User: Which surface does the binder cover on this target, the double-stranded RNA-binding domain of Anaplasma marginale ribonuclease 3?

Target: DPKTALQEWVQGRGWAMPLYKLVSKSGPEHKPVFAVEVSIQEHGNVLGTGSSKKLAEQEAAKLMLKKITE

Starting minibinder: SNEKEKRARELLEKMKKASDKEVREEIKKLSDERILNIITGLFIVAGKLEVSEEIAELLAEALKAYRKGDMKKARKALFKASKALAEQMKKQQ

Here is the predicted structure of the unmutated complex.
Amino acid sequence: DPKTALQEWVQGRGWAMPLYKLVSKSGPEHKPVFAVEVSIQEHGNVLGTGSSKKLAEQEAAKLMLKKITE
Amino acid sequence: SNEKEKRARELLEKMKKASDKEVREEIKKLSDERILNIITGLFIVAGKLEVSEEIAELLAEALKAYRKGDMKKARKALFKASKALAEQMKKQQ
Repeated sequence: DPKTALQEWVQGRGWAMPLYKLVSKSGPEHKPVFAVEVSIQEHGNVLGTGSSKKLAEQEAAKLMLKKITE
Repeated sequence: SNEKEKRARELLEKMKKASDKEVREEIKKLSDERILNIITGLFIVAGKLEVSEEIAELLAEALKAYRKGDMKKARKALFKASKALAEQMKKQQ
């Protein structure tokens, strides 16, 4: 689970906890697009999307892990 | 995010007034970081409206291309999404 992996990674380094914010739910009712931004103080933010809030959060966490581990 | 929405709305206003060529050149000159911020702001604006499926798909395409590093495709999709959104907003006034 990428949200758990991200949390463990930042905790191991003493960084601030990741914060998730629902930016929007857009598109037609039968095909919504959820956009979620994850932020870590002093380490930036990324945007993830998905067909549900949960999926968008998972994508955002995955992208943040890629960003901070590169 | 209020700042990202502001920047996106500024682009949308320019889309209404400037030629397509001028807007494409402006988007071409933006840094990759600025492109992501504008995409995020457009998602915020789209969430406050009942946007067409086409607009939602173009925004998703822009973000997907951005994450793959295909910045030419990301900028192209951003332009198309912005133009379509600006047109929808004009009709809703």

Advisor: The site is a face of beta strands, with an adjoining loop and the edge of a helix. All structures and binding effects here come from computation, not experiment.

User: Is T40I/R67N worse at binding than the starting design?

Advisor: No, it is predicted to be far better and becomes the incumbent. The start has no reliable binding position. Now binder I40, on helix 3, lies against target V23, E37 and L47, while N67, on helix 4, meets target L63. Isoleucine plausibly suits these largely nonpolar neighbours, though neither change is isolated.

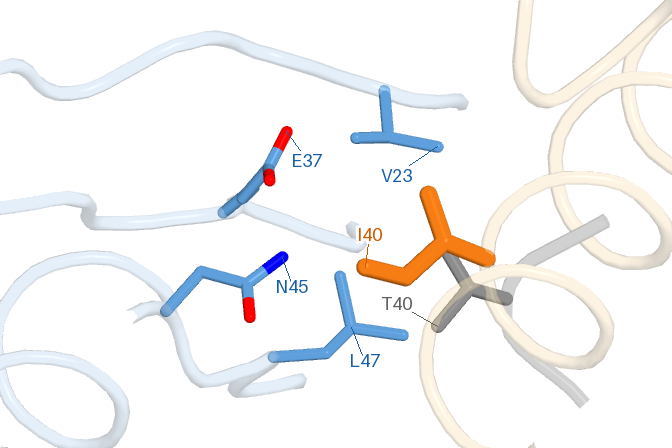
T40I near target V23, E37, N45 and L47, with the old side chain gray, the new orange and target residues blue. Throughout, dashed lines are the polar contacts of just the one model drawn; the discussion ignores those that don't recur across predictions.

User: Does L36Q/F43S/N67Y improve binding?

Advisor: No, a large regression is predicted. The incumbent's L36, F43 and N67 touch target N45, L47 and L63 respectively, whereas the variant cannot be placed reliably. Lost hydrophobic surface may contribute.

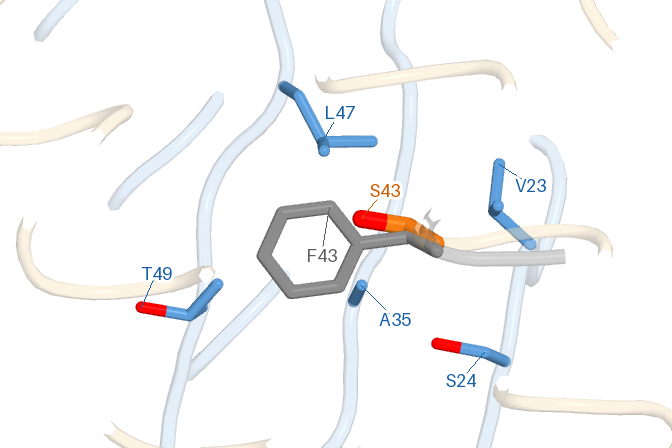
F43S near target V23, S24, A35, L47 and T49.

User: Is D20E/L36Q/L63T a better binder than the incumbent?

Advisor: Yes, it is modelled as better, and all three changes carry forward. Binder Q36 hydrogen-bonds to target N45, where leucine only made contact, and T63 reaches target T49 as well as L47. Position 20 stays off the interface. Binder F43 gains target V33 and E53 gains target P28 and K31, although some contacts go, including binder N37's bond to N45.

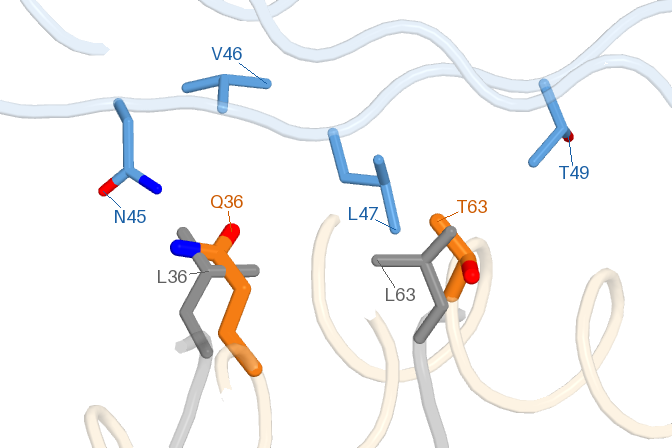
L36Q/L63T near target N45, V46, L47 and T49.

User: True or false: E53Q/E57T/T63M strengthens binding.

Advisor: False; predicted binding weakens. Both glutamates formed salt bridges with target K31, which neutral replacements cannot do. Binder M63 also loses target T49, so charge may be only part of the cause.

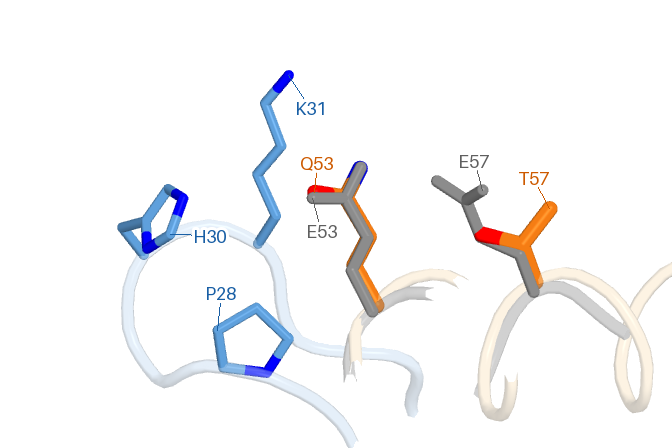
E53Q/E57T near target P28, H30 and K31.

User: Does binding get worse or better with F43L/A46I/E53D?

Advisor: Much worse, by prediction, with no dependable placement. Binder F43 lay across target V33, A35, L47 and T49, A46 grazed target S26, and E53 paired with target K31. Shortening two side chains while enlarging another may spoil the fit.

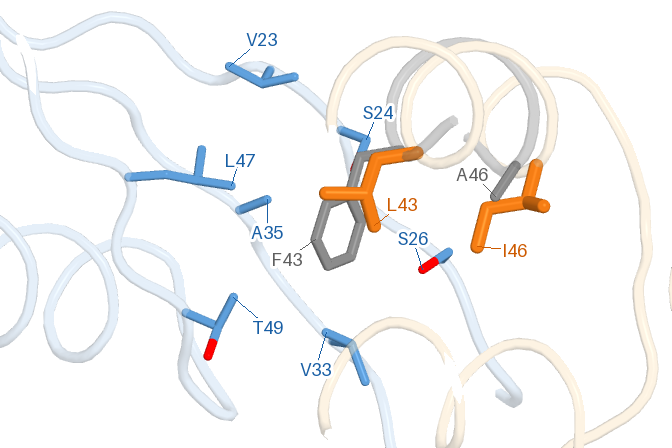
F43L/A46I near target S26, V33, A35, L47 and T49.

User: Is K4R/N37T/I40V worse than the incumbent?

Advisor: No, it is computed to be about equivalent, so the incumbent stays. Binder R4 preserves lysine's salt bridge to target E37. T37 loses a faint contact with target N45, the smaller V40 keeps target L47 but not V23, and Q36's hydrogen bond goes, at little apparent cost.

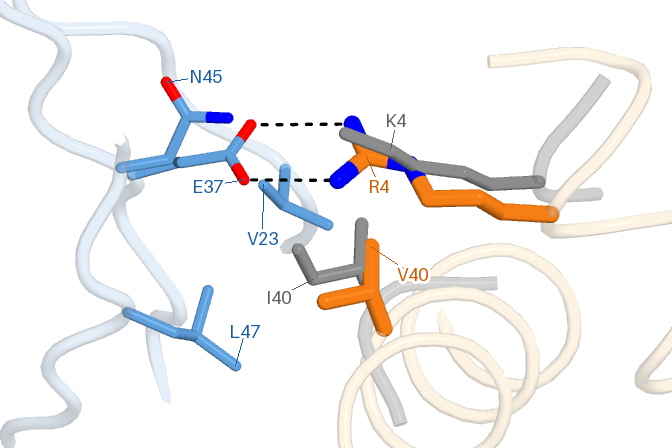
K4R/I40V near target V23, E37, N45 and L47.

User: Is F43L/I44H an improvement?

Advisor: No, predicted binding falls sharply. Binder L43 keeps the backbone hydrogen bond to target S24 but misses V33 and T49. Binder H44 still meets target V23, though a polar ring probably suits valine less than isoleucine does.

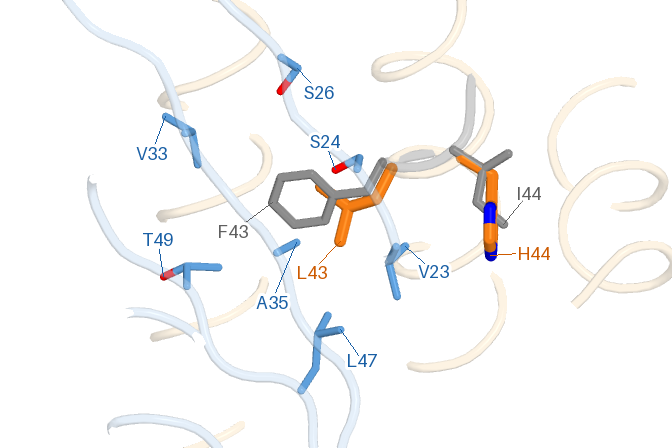
F43L/I44H near target V23, S24, V33 and T49.

User: Does K4R/R34E/T63V make a better binder?

Advisor: No, the two are modelled as on par, and the incumbent stands. Binder R4 keeps its bridge to target E37 but approaches the similarly charged K21. V63 retains target L47 without T49, and position 34 makes no lasting contact either way.

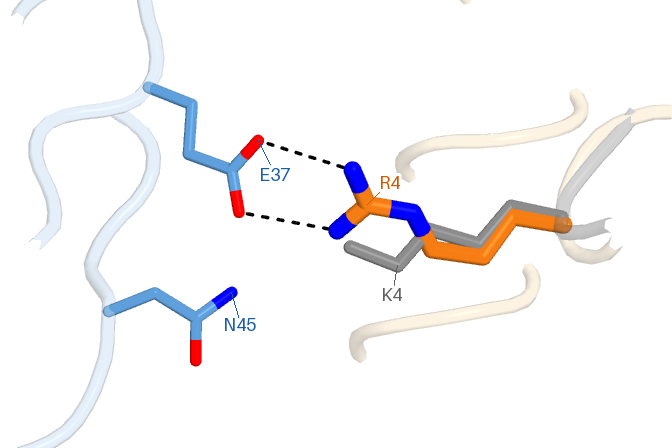
K4R near target E37 and N45.

User: True or false: K4R/I44M/A56T strengthens binding.

Advisor: True, predicted binding improves, making this the incumbent. Binder A56 touched only target V33; the larger threonine also reaches S26 and G27. R4 and M44 preserve the contacts with target E37 and V23. Threonine's reach is a plausible explanation, but this trial does not isolate it.

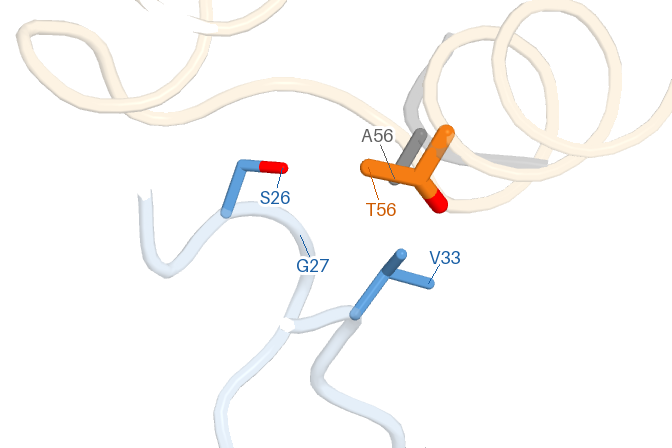
A56T near target S26, G27 and V33.

User: Is binding worse or better with M44Q/V51Q/E53R?

Advisor: Worse, the prediction suggests. Binder R53 puts positive charge beside target K31, and the salt bridges from positions 53 and 57 disappear. Q44 only skims target V23, where methionine rested. Closer contact between binder Q51 and target S26 and G27 apparently cannot compensate.

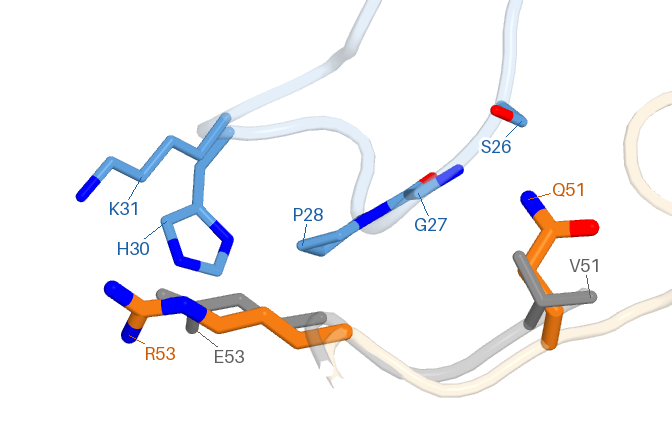
V51Q/E53R near target S26, G27, P28 and K31.

User: Is Q36R/F43M/E53D worse than the incumbent?

Advisor: Yes, it is predicted to be far worse, with no convincing bound arrangement. It replaces the amide bonded to target N45, the ring covering the strands and a glutamate reaching target K31. Any of these could matter.

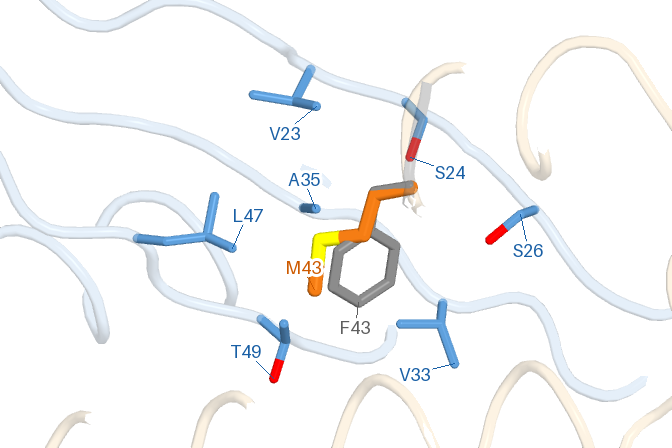
F43M, laid onto the earlier design's pose, near target V33, A35, L47 and T49.

User: Does V51S/T63Y/N67W improve binding?

Advisor: No, a major setback is predicted. Binder Y63 gains a hydrogen bond to the target's L47 backbone but loses T49. W67 gives up asparagine's bond to that backbone and lies against target V46 and L63, while position 51 stays peripheral. The bulky rings may shift the binder, since I40 and F43 also lose contacts.

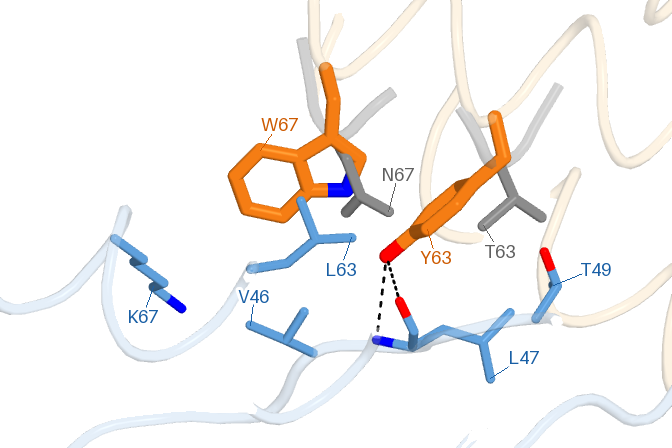
T63Y/N67W near target V46, L47, T49 and L63.

User: Is Q36L/F43S/V51N the better binder?

Advisor: No, it is modelled as far poorer. Binder S43 merely brushes target V23 and S24, giving up the ring's hydrophobic contacts. L36 touches target N45 without hydrogen bonding, N51 remains marginal, and binder E57 loses its salt bridge.

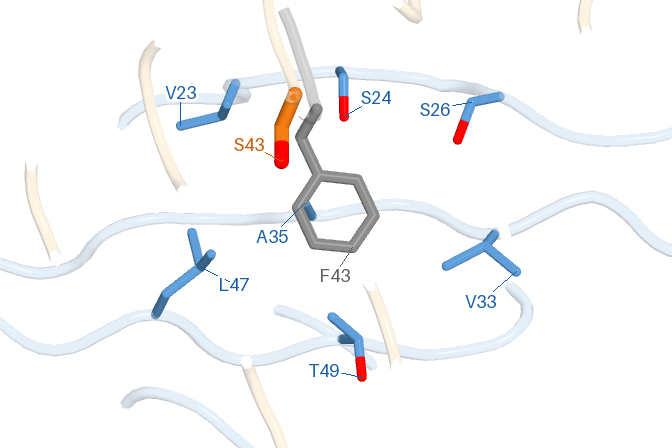
F43S near target V23, S24, V33, A35 and L47.

User: True or false: A46K/V51L strengthens binding.

Advisor: False; computed binding is much weaker. Binder K46 hydrogen-bonds to target S26, which alanine hardly reached, and L51 just grazes target G27. Meanwhile binder F43 loses target V33 and T49, suggesting that the added bulk displaces the ring.

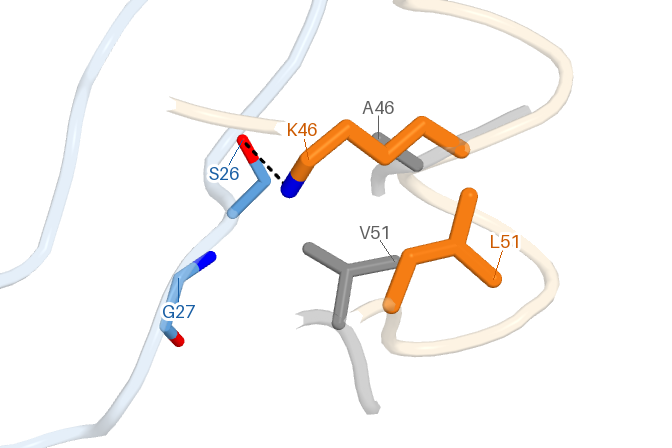
A46K/V51L near target S26 and G27.

User: Does D32P/M44I/K76R make binding worse or better?

Advisor: Neither, by prediction, so the incumbent remains. Binder positions 32 and 76 stay clear of the target, and isoleucine at 44 covers target V23 as methionine does.

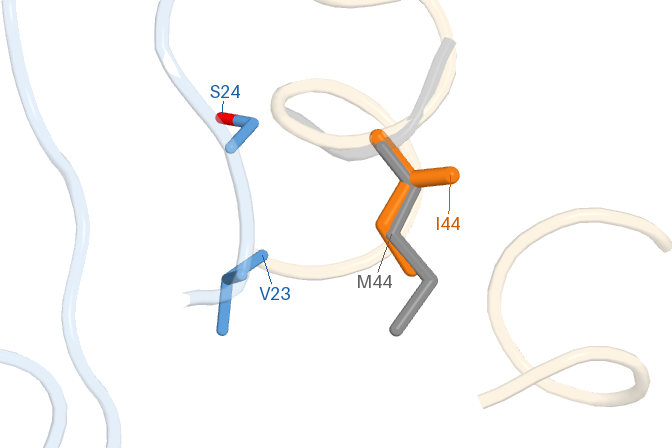
M44I near target V23 and S24.

User: Is I40V/F43L worse than the incumbent?

Advisor: Yes, it is expected to be much worse. Binder V40 still meets target V23 and L47, but L43 misses target V33 and T49, and Q36's hydrogen bond goes. Because I40V was tolerated in an earlier combination, losing the ring is the likelier cause.

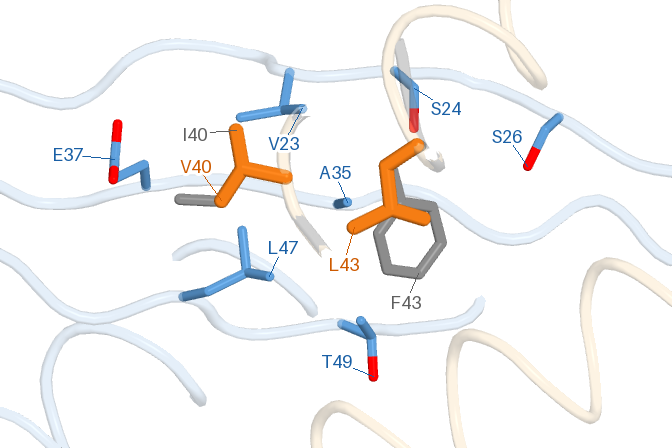
I40V/F43L near target V23, A35, L47 and T49.

User: Does F43T/M44A/G47Y represent an improvement?

Advisor: No, a steep decline is predicted, and the binder finds no clear position. Threonine and alanine shrink its hydrophobic face. Tyrosine may also be too large where glycine skimmed target S24, K25 and S26.

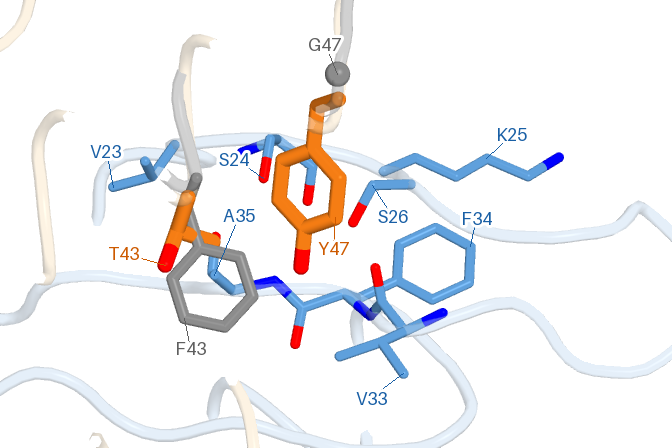
F43T/G47Y, laid onto the earlier design's pose, near target S24, K25, S26 and V33.

User: Is Q36H/F43S/T56S a better binder?

Advisor: No, it is predicted to be far poorer. Binder S43 keeps the backbone bond to target S24 but none of the ring's packing, so that bond seems insufficient. H36 touches target N45 without bonding, S56 loses target G27, and M44 leaves target V23.

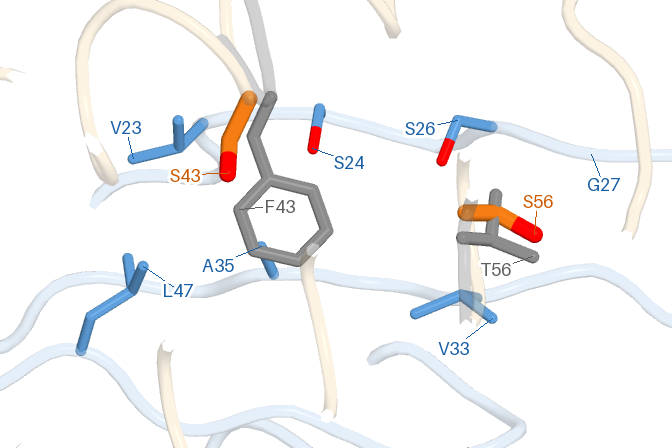
F43S/T56S near target S24, S26, G27, V33 and L47.

User: Which design is best overall?

Advisor: The one carrying K4R/D20E/L36Q/T40I/I44M/A56T/L63T/R67N. It has a confidently modelled interface and is predicted to bind far better than the start.

Final design: SNEREKRARELLEKMKKASEKEVREEIKKLSDERIQNIIIGLFMVAGKLEVSEEITELLAEATKAYNKGDMKKARKALFKASKALAEQMKKQQ

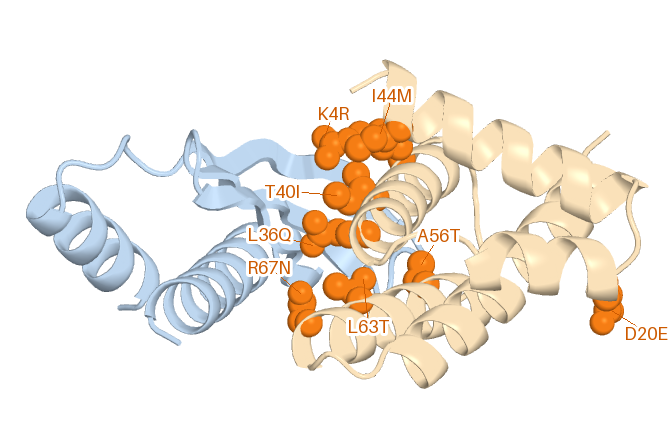
The final complex, target pale blue and binder pale orange, with side chains that differ from the start as orange spheres.

User: What does this target want from a binder?

Advisor: The predictions favor a hydrophobic centre, with binder F43 across target V33, A35, L47 and T49, I40 against V23 and L47, and methionine or isoleucine at 44 on V23. Every trial replacing F43 fares far worse, although each includes other changes.

Around that centre they favor polar partners: binder E53 and E57 for target K31, arginine or lysine at 4 for target E37, Q36 for target N45, and N67 for the target's L47 backbone. Compact threonines fit at 56 and 63.

They disfavor combinations that remove the ring at 43, neutralize or reverse the charges facing target K31, put polar residues at 44, or add bulk at binder positions 46, 47, 63 and 67.